# Nanobody side chains at the interface with an archaeal CoA-binding protein

The target was a CoA-binding protein from Archaea.

Target sequence: MMSIEDILLNTKKIAVIGASKDRTKPSRSVMRYLMRHGYICYPVNPTADYIGGIKAYKSILDIPDEIDVADVFLPSEKVMDVIDDIVKKGVKVLWLQEGIINEKAAEIARAHGIEVVMDKCMMKEHVKLRKEGKIESRPVLQDIPDDF

Starting nanobody sequence: QVQLQESGGGLVQAGGSLRLSCAASGGDFSDLDMAWFRQAPGKAREFAAGIYEDGDQTDYEDSVKGRFTISRDNAKNTMYLQMNSLKPEDTAVYYCAAVDLFKGSNLKNEKGYPYWGKGTQVTVSS

Co-folded model of the target and the binder:
């Protein structure tokens, strides 16, 4: 089982599932933070072509790159709607954001060798570990639109 | 509740320099994204410079790039704006703004800041 520190050190490409068109939503704050700290974020939203000026994908399967982390901002009960696609994509980590818990989805992911984190914020964990001196910010790898 | 107090404003001749300070209290300074906004007479308040809580990532309005430098000293709970090569059009009231990093938007978004100082006047004479 990978620690949160290990996950943050060894991942780069993040699919943000449930990325919001509303820039005041947590998915947007987390995306801005992750992009500023050396992650490449791919917004996933079935109803949007772009999120904050970044190309969005209807499904994680539509992303033309390998994905390290599926970072999920869906209500707990809706996680099952996307778990099969996440497994098919072959991510290293399923990350259910703060307030999101789905044990059935977690069991499915673990059965396919996917590490699972639930009910934690990637941004908050990264800030915590950076302040503890356990991880460092990495160079920005992705253009971040001014109005993201 | 975060309180912000600006200082360092004044009258300076064109080409001169000033350093503004923004002292913060009543919260955890290390969790704050911060910015300077300015309001020239008869104009809307506009973004000048911003700095994320990590201290390394910053943003600037185009008209001040290369002349202004934002920085922070978390040990002193203070943000700074070093203003060099000042022009008469830099004349404005300069406001310090802050937001908890977990509630922040981009640095330029005026509406994203719940905490504001009272402002300090900068006047640049020709």
């Amino acid at each position: 089982m990978m620690s949160i520190e290990d996950i943050l050190l060894n991942t780069k490409k993040i699919a943000v599932i449930g990325a919001s068109k509303d820039r005041t939503k947590p998915s947007r704050s987390v995306m801005r933070y992750l992009m500023r700290h050396g992650y490449i974020c791919y917004p996933v939203n079935p109803t949007a072509d772009y999120i904050g000026g970044i190309k969005a994908y209807k499904s994680i399967l539509d992303i033309p790159d390998e994905i390290d982390v599926a970072d999920v901002f869906l209500p707990s009960e809706k996680v099952m709607d996307v778990i099969d696609d996440i497994v098919k994509k072959g991510v290293k980590v399923l990350w259910l954001q703060e307030g999101i818990i789905n044990e059935k989805a977690a069991e499915i992911a673990r059965a396919h060798g996917i590490e699972v984190v639930m009910d934690k914020c990637m941004m908050k964990e990264h800030v915590k570990l950076r302040k503890e001196g356990k991880i460092e910010s990495r160079p920005v790898l992705q253009d971040i639109p001014d109005d993201f | 509740q975060v309180q912000l107090q600006e200082s360092g404003g004044g009258l300076v001749q064109a080409g001169g320099s000033l350093r503004l300070s923004c002292a913060a209290s009543g919260g955890d300074f290390s969790d704050l994204d911060m910015a300077w906004f300015r309001q020239a007479p008869g104009k809307a308040r506009e973004f000048a410079a911003g700095i994320y809580e990590d201290g390394d990532q910053t943003d600037y309005e185009d008209s001040v790039k290369g002349r202004f430098t934002i920085s922070r000293d978390n040990a002193k709970n203070t943000m700074y704006l070093q203003m060099n090569s000042l022009k008469p059009e830099d004349t404005a009231v300069y406001y310090c703004a802050a937001v908890d990093l977990f509630k922040g938007s981009n640095l330029k978004n005026e509406k994203g800041y719940p905490y504001w100082g009272k402002g300090t006047q900068v006047t640049v004479s020709s």

Every structure and effect reported here came from a computed prediction of the interface, not from measurement.

## The three binding loops and the target helices

The first mutant combined D31E and Y52F (numbered sequentially along the chain, not by an antibody scheme). In the starting nanobody, D31 in CDR1 formed a salt bridge with target K131, and Y52 in CDR2 rested against target R36. The mutant came out behind in the prediction and was set aside. It could not be placed reliably on the target, so no contacts explained why two conservative swaps were costly.

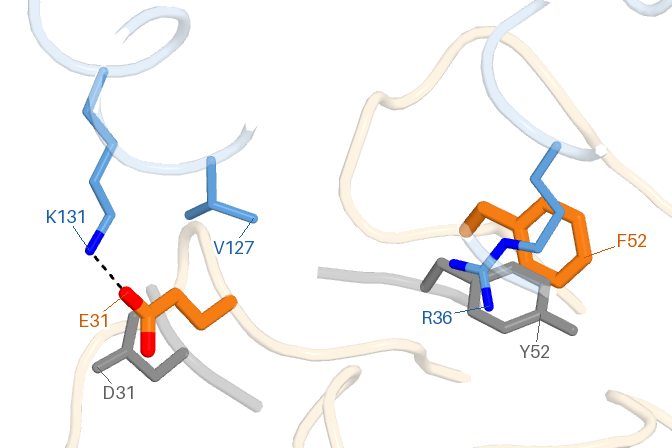
D31E and Y52F near target R36, V127 and K131, with old side chains in gray, new ones in orange and target residues in blue. In every panel, a dashed line is a polar contact in that particular model; the text follows the consensus of the predictions, so the two can differ.

F102L and S105N were next made in CDR3 of the starting design, where F102 lay against target M123, K124 and V127, and S105 grazed target R32. Predicted binding was weaker, and neither swap was kept. L102 retained target M123 and K124 but lost V127, while N105 made a backbone hydrogen bond to target R32. Elsewhere, binder D28 and E53 gained salt bridges and S30 lost its hydrogen bond. Leucine may have covered the nonpolar patch less fully than the larger phenyl ring.

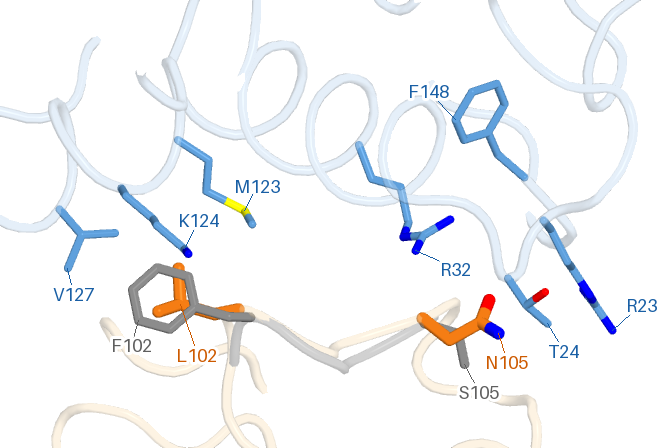
F102L and S105N with target R32, M123, K124 and V127.

Another mutant carried S30D, D31S, Y52G and D54Y. Binder S30 and D31 had held target K131 through a hydrogen bond and a salt bridge, respectively, while Y52 leaned on target R36 and D54 paired with its charge. The set was computed to be unfavorable and was dropped. D30 took over the salt bridge as S31 disengaged, G52 hardly reached target R36, and Y54 settled on target R130 and S137. Binder D33 picked up target R36, but F102 lost target V127. The new contacts apparently did not make up for those surrendered.

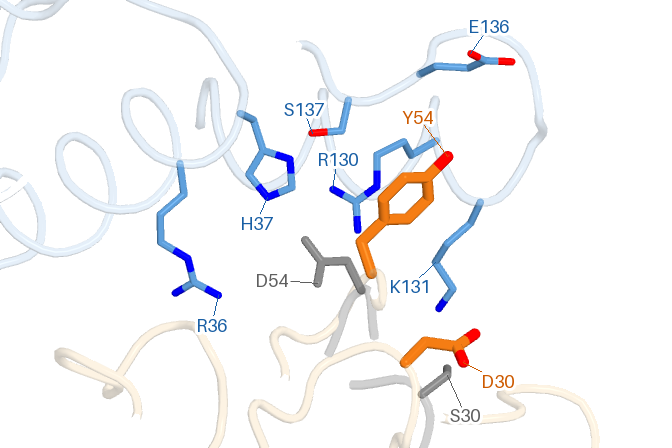
D54Y and S30D with target R36, R130, K131 and S137.

Q57F was then paired with K103G. Binder Q57 had lain against target R36 and hydrogen-bonded to its backbone, whereas K103 had no lasting target contact. Predicted affinity decreased sharply, and no dependable binding geometry emerged. Phenylalanine cannot replace the amide's hydrogen bond, and glycine may have loosened CDR3, but the two effects could not be separated.

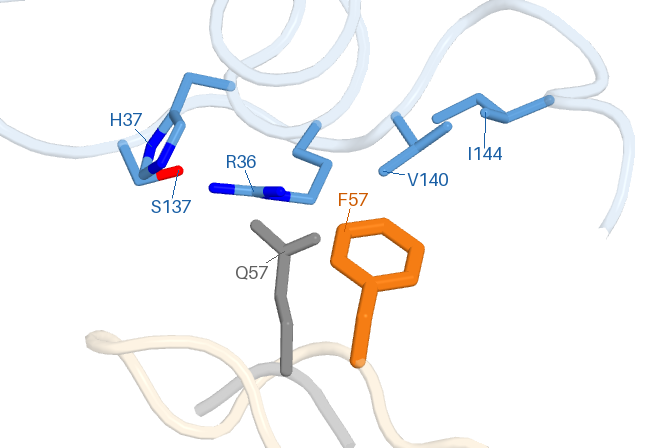
Q57F with target R36, H37, V140 and I144.

Y52E and F102V, again in the starting design, replaced the rings that met target R36 and the target patch of M123, K124 and V127. This mutant came out far behind in the prediction, with its position on the target unresolved. Valine was plausibly too short to span the patch, although the glutamate may also have contributed.

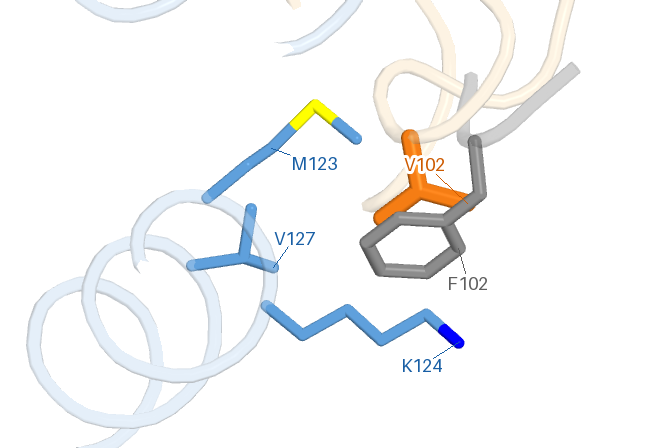
F102V beside target M123, K124 and V127.

The same two rings were changed in a mutant bearing Y52Q, E53Y, F102W and S105K. Binder E53 had formed a salt bridge with target R130, and S105 had lightly brushed target R32. The swaps were predicted to destabilize the complex greatly, so the starting nanobody remained the best design so far. No trustworthy arrangement was obtained. Removing an acid and adding a lysine near target arginines may have been electrostatically costly, and tryptophan may have fitted poorly.

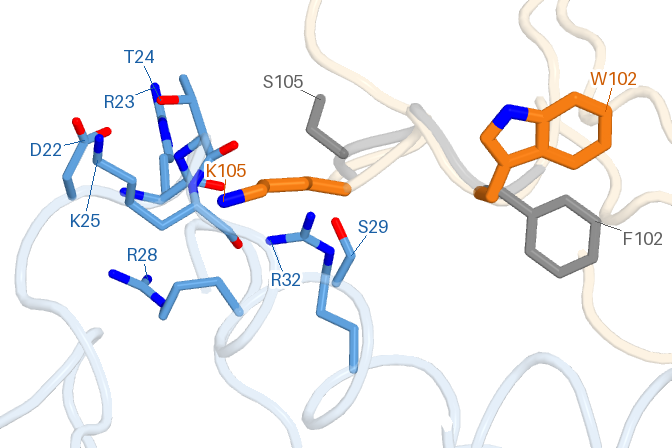
F102W and S105K, overlaid on the earlier design's pose, near target R23, T24, S29 and R32.

## CDR3 near target R23 and R32

S105I and N106G altered adjacent residues of the starting design. S105 had only its marginal contact with target R32, and N106 hydrogen-bonded to the backbone of target D146. Predicted binding was much stronger, and this mutant became the best design so far. I105 packed against target T24 and made a backbone hydrogen bond to target R23, while G106 skimmed target R23 and R32. Isoleucine offered more nonpolar surface, and glycine, which permits unusual backbone angles, may have let the loop settle. Neither swap was tested alone.

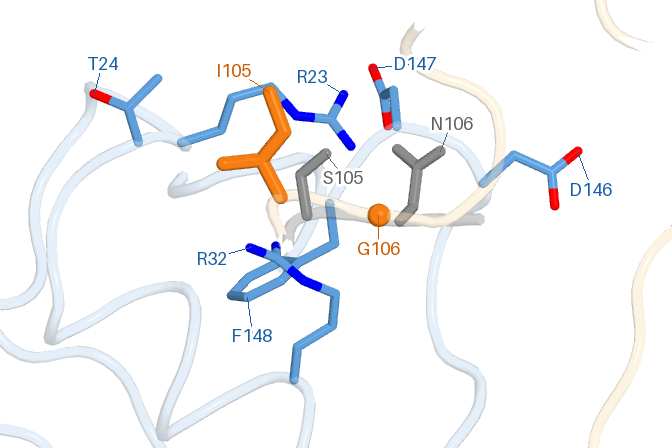
S105I and N106G with target R23, T24, R32 and D146.

F102L, G104I, G106Y and N109D were added to that design. F102 had occupied the patch around target M123, and the G104 backbone had hydrogen-bonded to target S29 and R32. G106 and N109 both lay at the fringe of target R23. The combination was computed to be strongly unfavorable and was discarded. Its binding mode was uncertain, but bulky replacements for two glycines could have crowded a loop whose backbone ran close to the target.

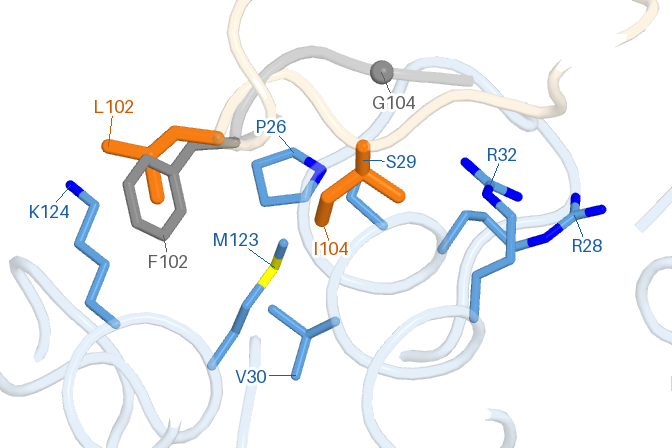
G104I and F102L, overlaid on the earlier design's pose, near target S29, R32, M123 and K124.

The next mutant carried Y52Q and N109E, changing the tyrosine against target R36 and the asparagine that just reached target R23. Predicted affinity decreased greatly, and both swaps were left behind. The model found no convincing placement, leaving the cause unclear. An added acid near a target arginine was evidently no guarantee of a predicted gain.

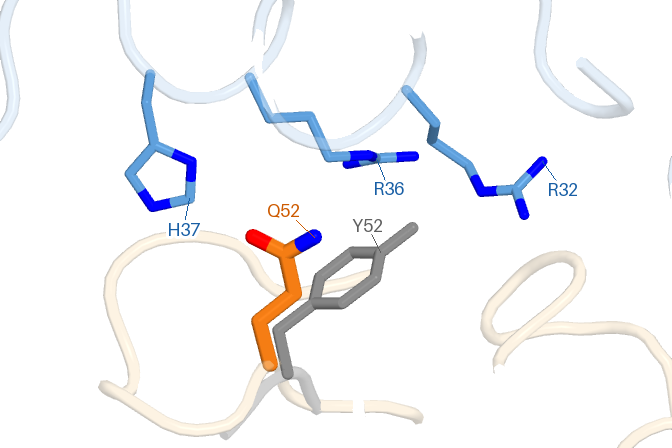
Y52Q with target R32, R36 and H37.

## CDR2 and the flanking loops

D54Y and D56N removed two negative charges from CDR2. D54 had formed a salt bridge with target R36, while D56 had no consistent partner. The mutant came out ahead in the prediction, and both swaps were carried forward with I105 and G106. Y54 lay against target H37, R130 and S137, N56 still lacked a steady contact, and binder Q57 gained a hydrogen bond to target R36. Packing by the ring may have outweighed the lost ion pair. D54Y had also appeared in an unfavorable mutant, suggesting that the accompanying swaps mattered.

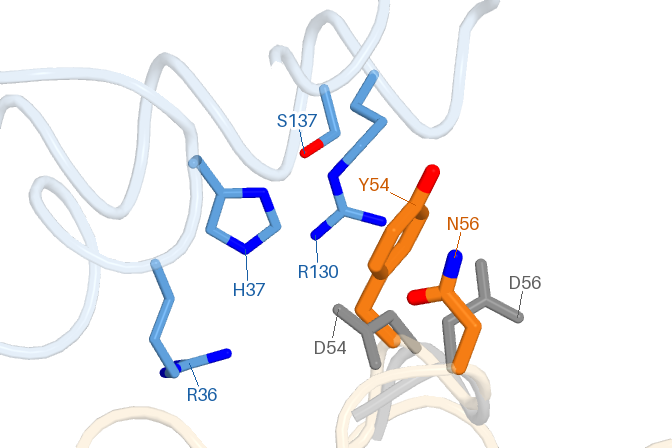
D54Y and D56N with target R36, H37, R130 and S137.

S30Y and Y52F followed on this background. S30 had hydrogen-bonded to target K131 through both backbone and side chain, and Y52 still rested on target R36. Predicted binding was much weaker, so the pair was not kept. F52 preserved the packing, but Y30 merely leaned on target K131. Binder Q57 also lost a hydrogen bond to target R36, though E53 and F102 gained polar contacts. The lost hydrogen bonds were a plausible cause, but a role for the Y52 hydroxyl could not be excluded.

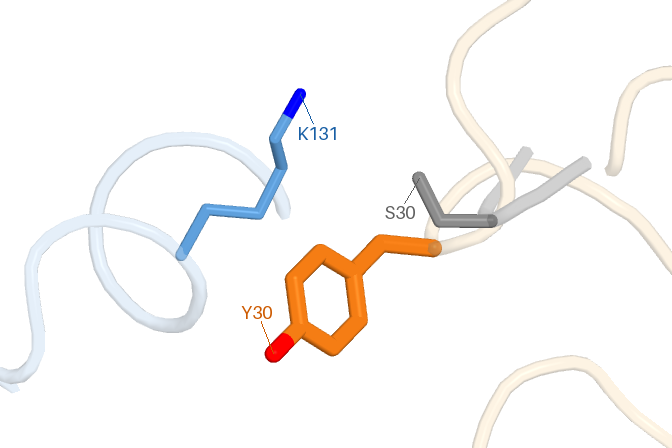
S30Y beside target K131.

A further mutant combined Y52D, Y54D, Q57W and L101I. Y52 and Q57 had both contacted target R36, Y54 had covered target H37, R130 and S137, and L101 had touched target M123. The swaps were predicted to stabilize the complex, making this the best design so far.

W57 spread across target R36, V140 and I144, and I101 kept target M123. The restored D54 now formed a salt bridge with target R130 and a hydrogen bond to target S137, while D52 only grazed target R36 and H37. Binder D28 and D33 gained salt bridges to target K131 and R36, respectively, and E53 hydrogen-bonded to target H37, although binder S30 and G104 lost hydrogen bonds. The broad indole and the rearranged charge pairs probably helped, but no single swap could be credited.

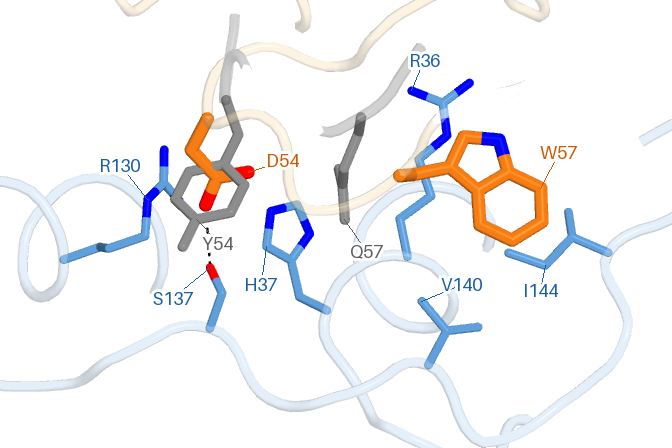
Y54D and Q57W with target R36, R130, S137, V140 and I144.

D52E, W57I, G106W and N109Y were then introduced together. W57 had spanned target R36, V140 and I144. The others had made only glancing contacts: D52 with target R36 and H37, G106 with target R23, R32 and R36, and N109 with target R23. The mutant fell far behind in the prediction and was dropped. No reliable complex was modelled, but shrinking residue 57 while putting tryptophan at a glycine site may have both reduced packing and crowded CDR3.

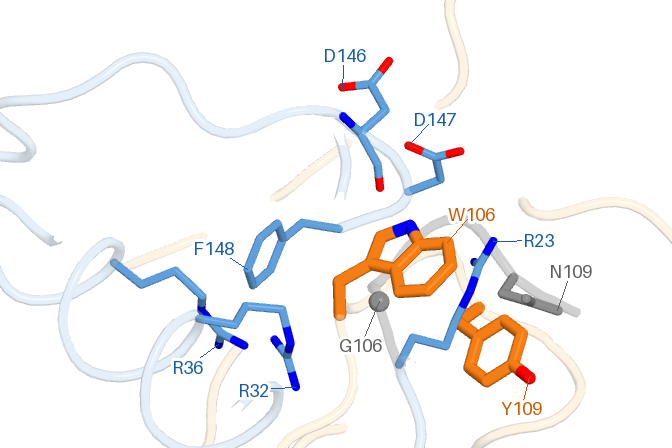
G106W and N109Y with target R23, R32, R36 and D146.

W57I was also tried with S30Y, changing the same tryptophan and a serine that by now scarcely met target K131. The pair was computed to be highly unfavorable and was rejected. I57 retained target R36 and V140 but missed I144, and Y30 only brushed target R130 and K131. Binder N56 and L107 lost packing contacts, while D52 and I101 gained some. Isoleucine's shorter reach was a likely factor, although S30Y had now appeared in two large predicted losses.

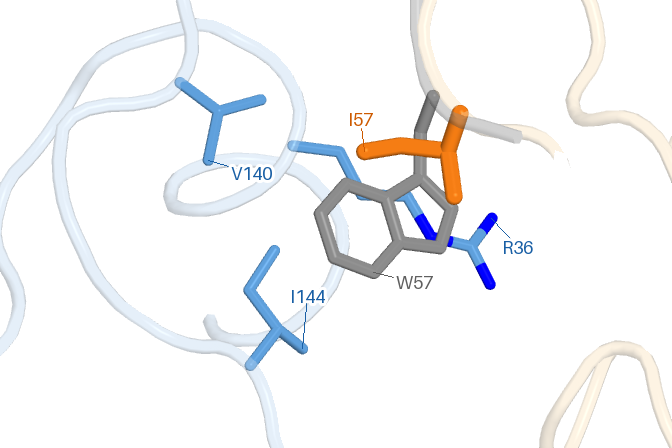
W57I with target R36, V140 and I144.

S30D and K108R changed that same serine near target K131 and a lysine that lay against target D146 in a salt bridge. Predicted affinity was essentially unchanged, and the best design so far was retained. R108 reproduced the lysine's contacts, and D30 remained at the margin of target K131, consistent with an interface whose chemistry had hardly shifted.

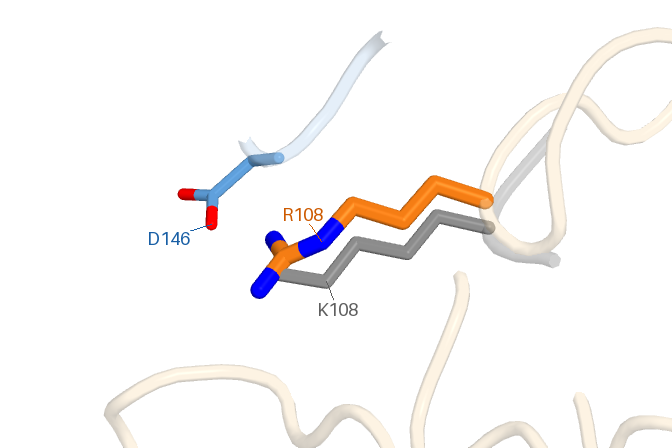
K108R beside target D146.

## The whole interface

The best design overall carried Y52D, D56N, Q57W, L101I, S105I and N106G. Its interface was modelled with confidence, and its predicted binding was much stronger than that of the starting nanobody.

Final nanobody sequence: QVQLQESGGGLVQAGGSLRLSCAASGGDFSDLDMAWFRQAPGKAREFAAGIDEDGNWTDYEDSVKGRFTISRDNAKNTMYLQMNSLKPEDTAVYYCAAVDIFKGIGLKNEKGYPYWGKGTQVTVSS

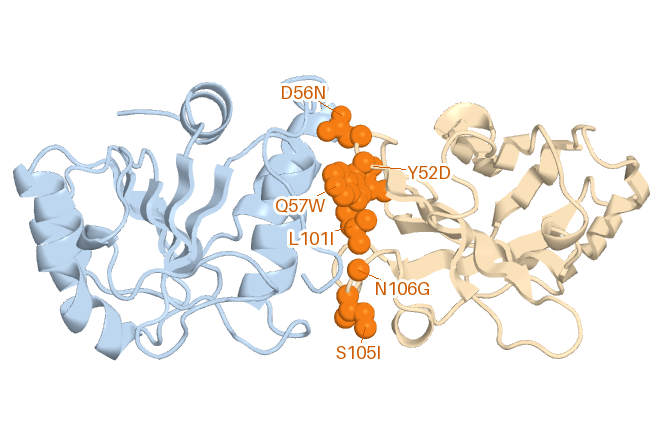
The final complex, with the target in pale blue, the binder in pale orange and side chains that differ from the start as orange spheres.

The predictions favored a binder that met this target's basic residues with well-placed acids: D28 and D31 for target K131, D33 for target R36, and E53 and D54 for target R130. Target D146 was matched about equally by lysine or arginine at binder position 108. Neutral N56 supplied hydrogen bonds to the backbone of target R36 and R138.

For packing, the predictions favored large aromatics at two binder sites: W57 across target R36, V140 and I144, and F102 across target M123, K124 and V127. Aliphatic I101, I105 and L107 covered target M123, T24 and R36, respectively, with glycines at 104 and 106 probably allowing CDR3 to approach closely.

The predictions disfavored mutants that replaced F102, shortened W57 to isoleucine, enlarged G104 or G106, or put tyrosine at binder position 30. Among replacements for binder Y52, only aspartate appeared in a favorable mutant. Because every mutant carried several swaps, these preferences applied to combinations and were not established for any residue alone.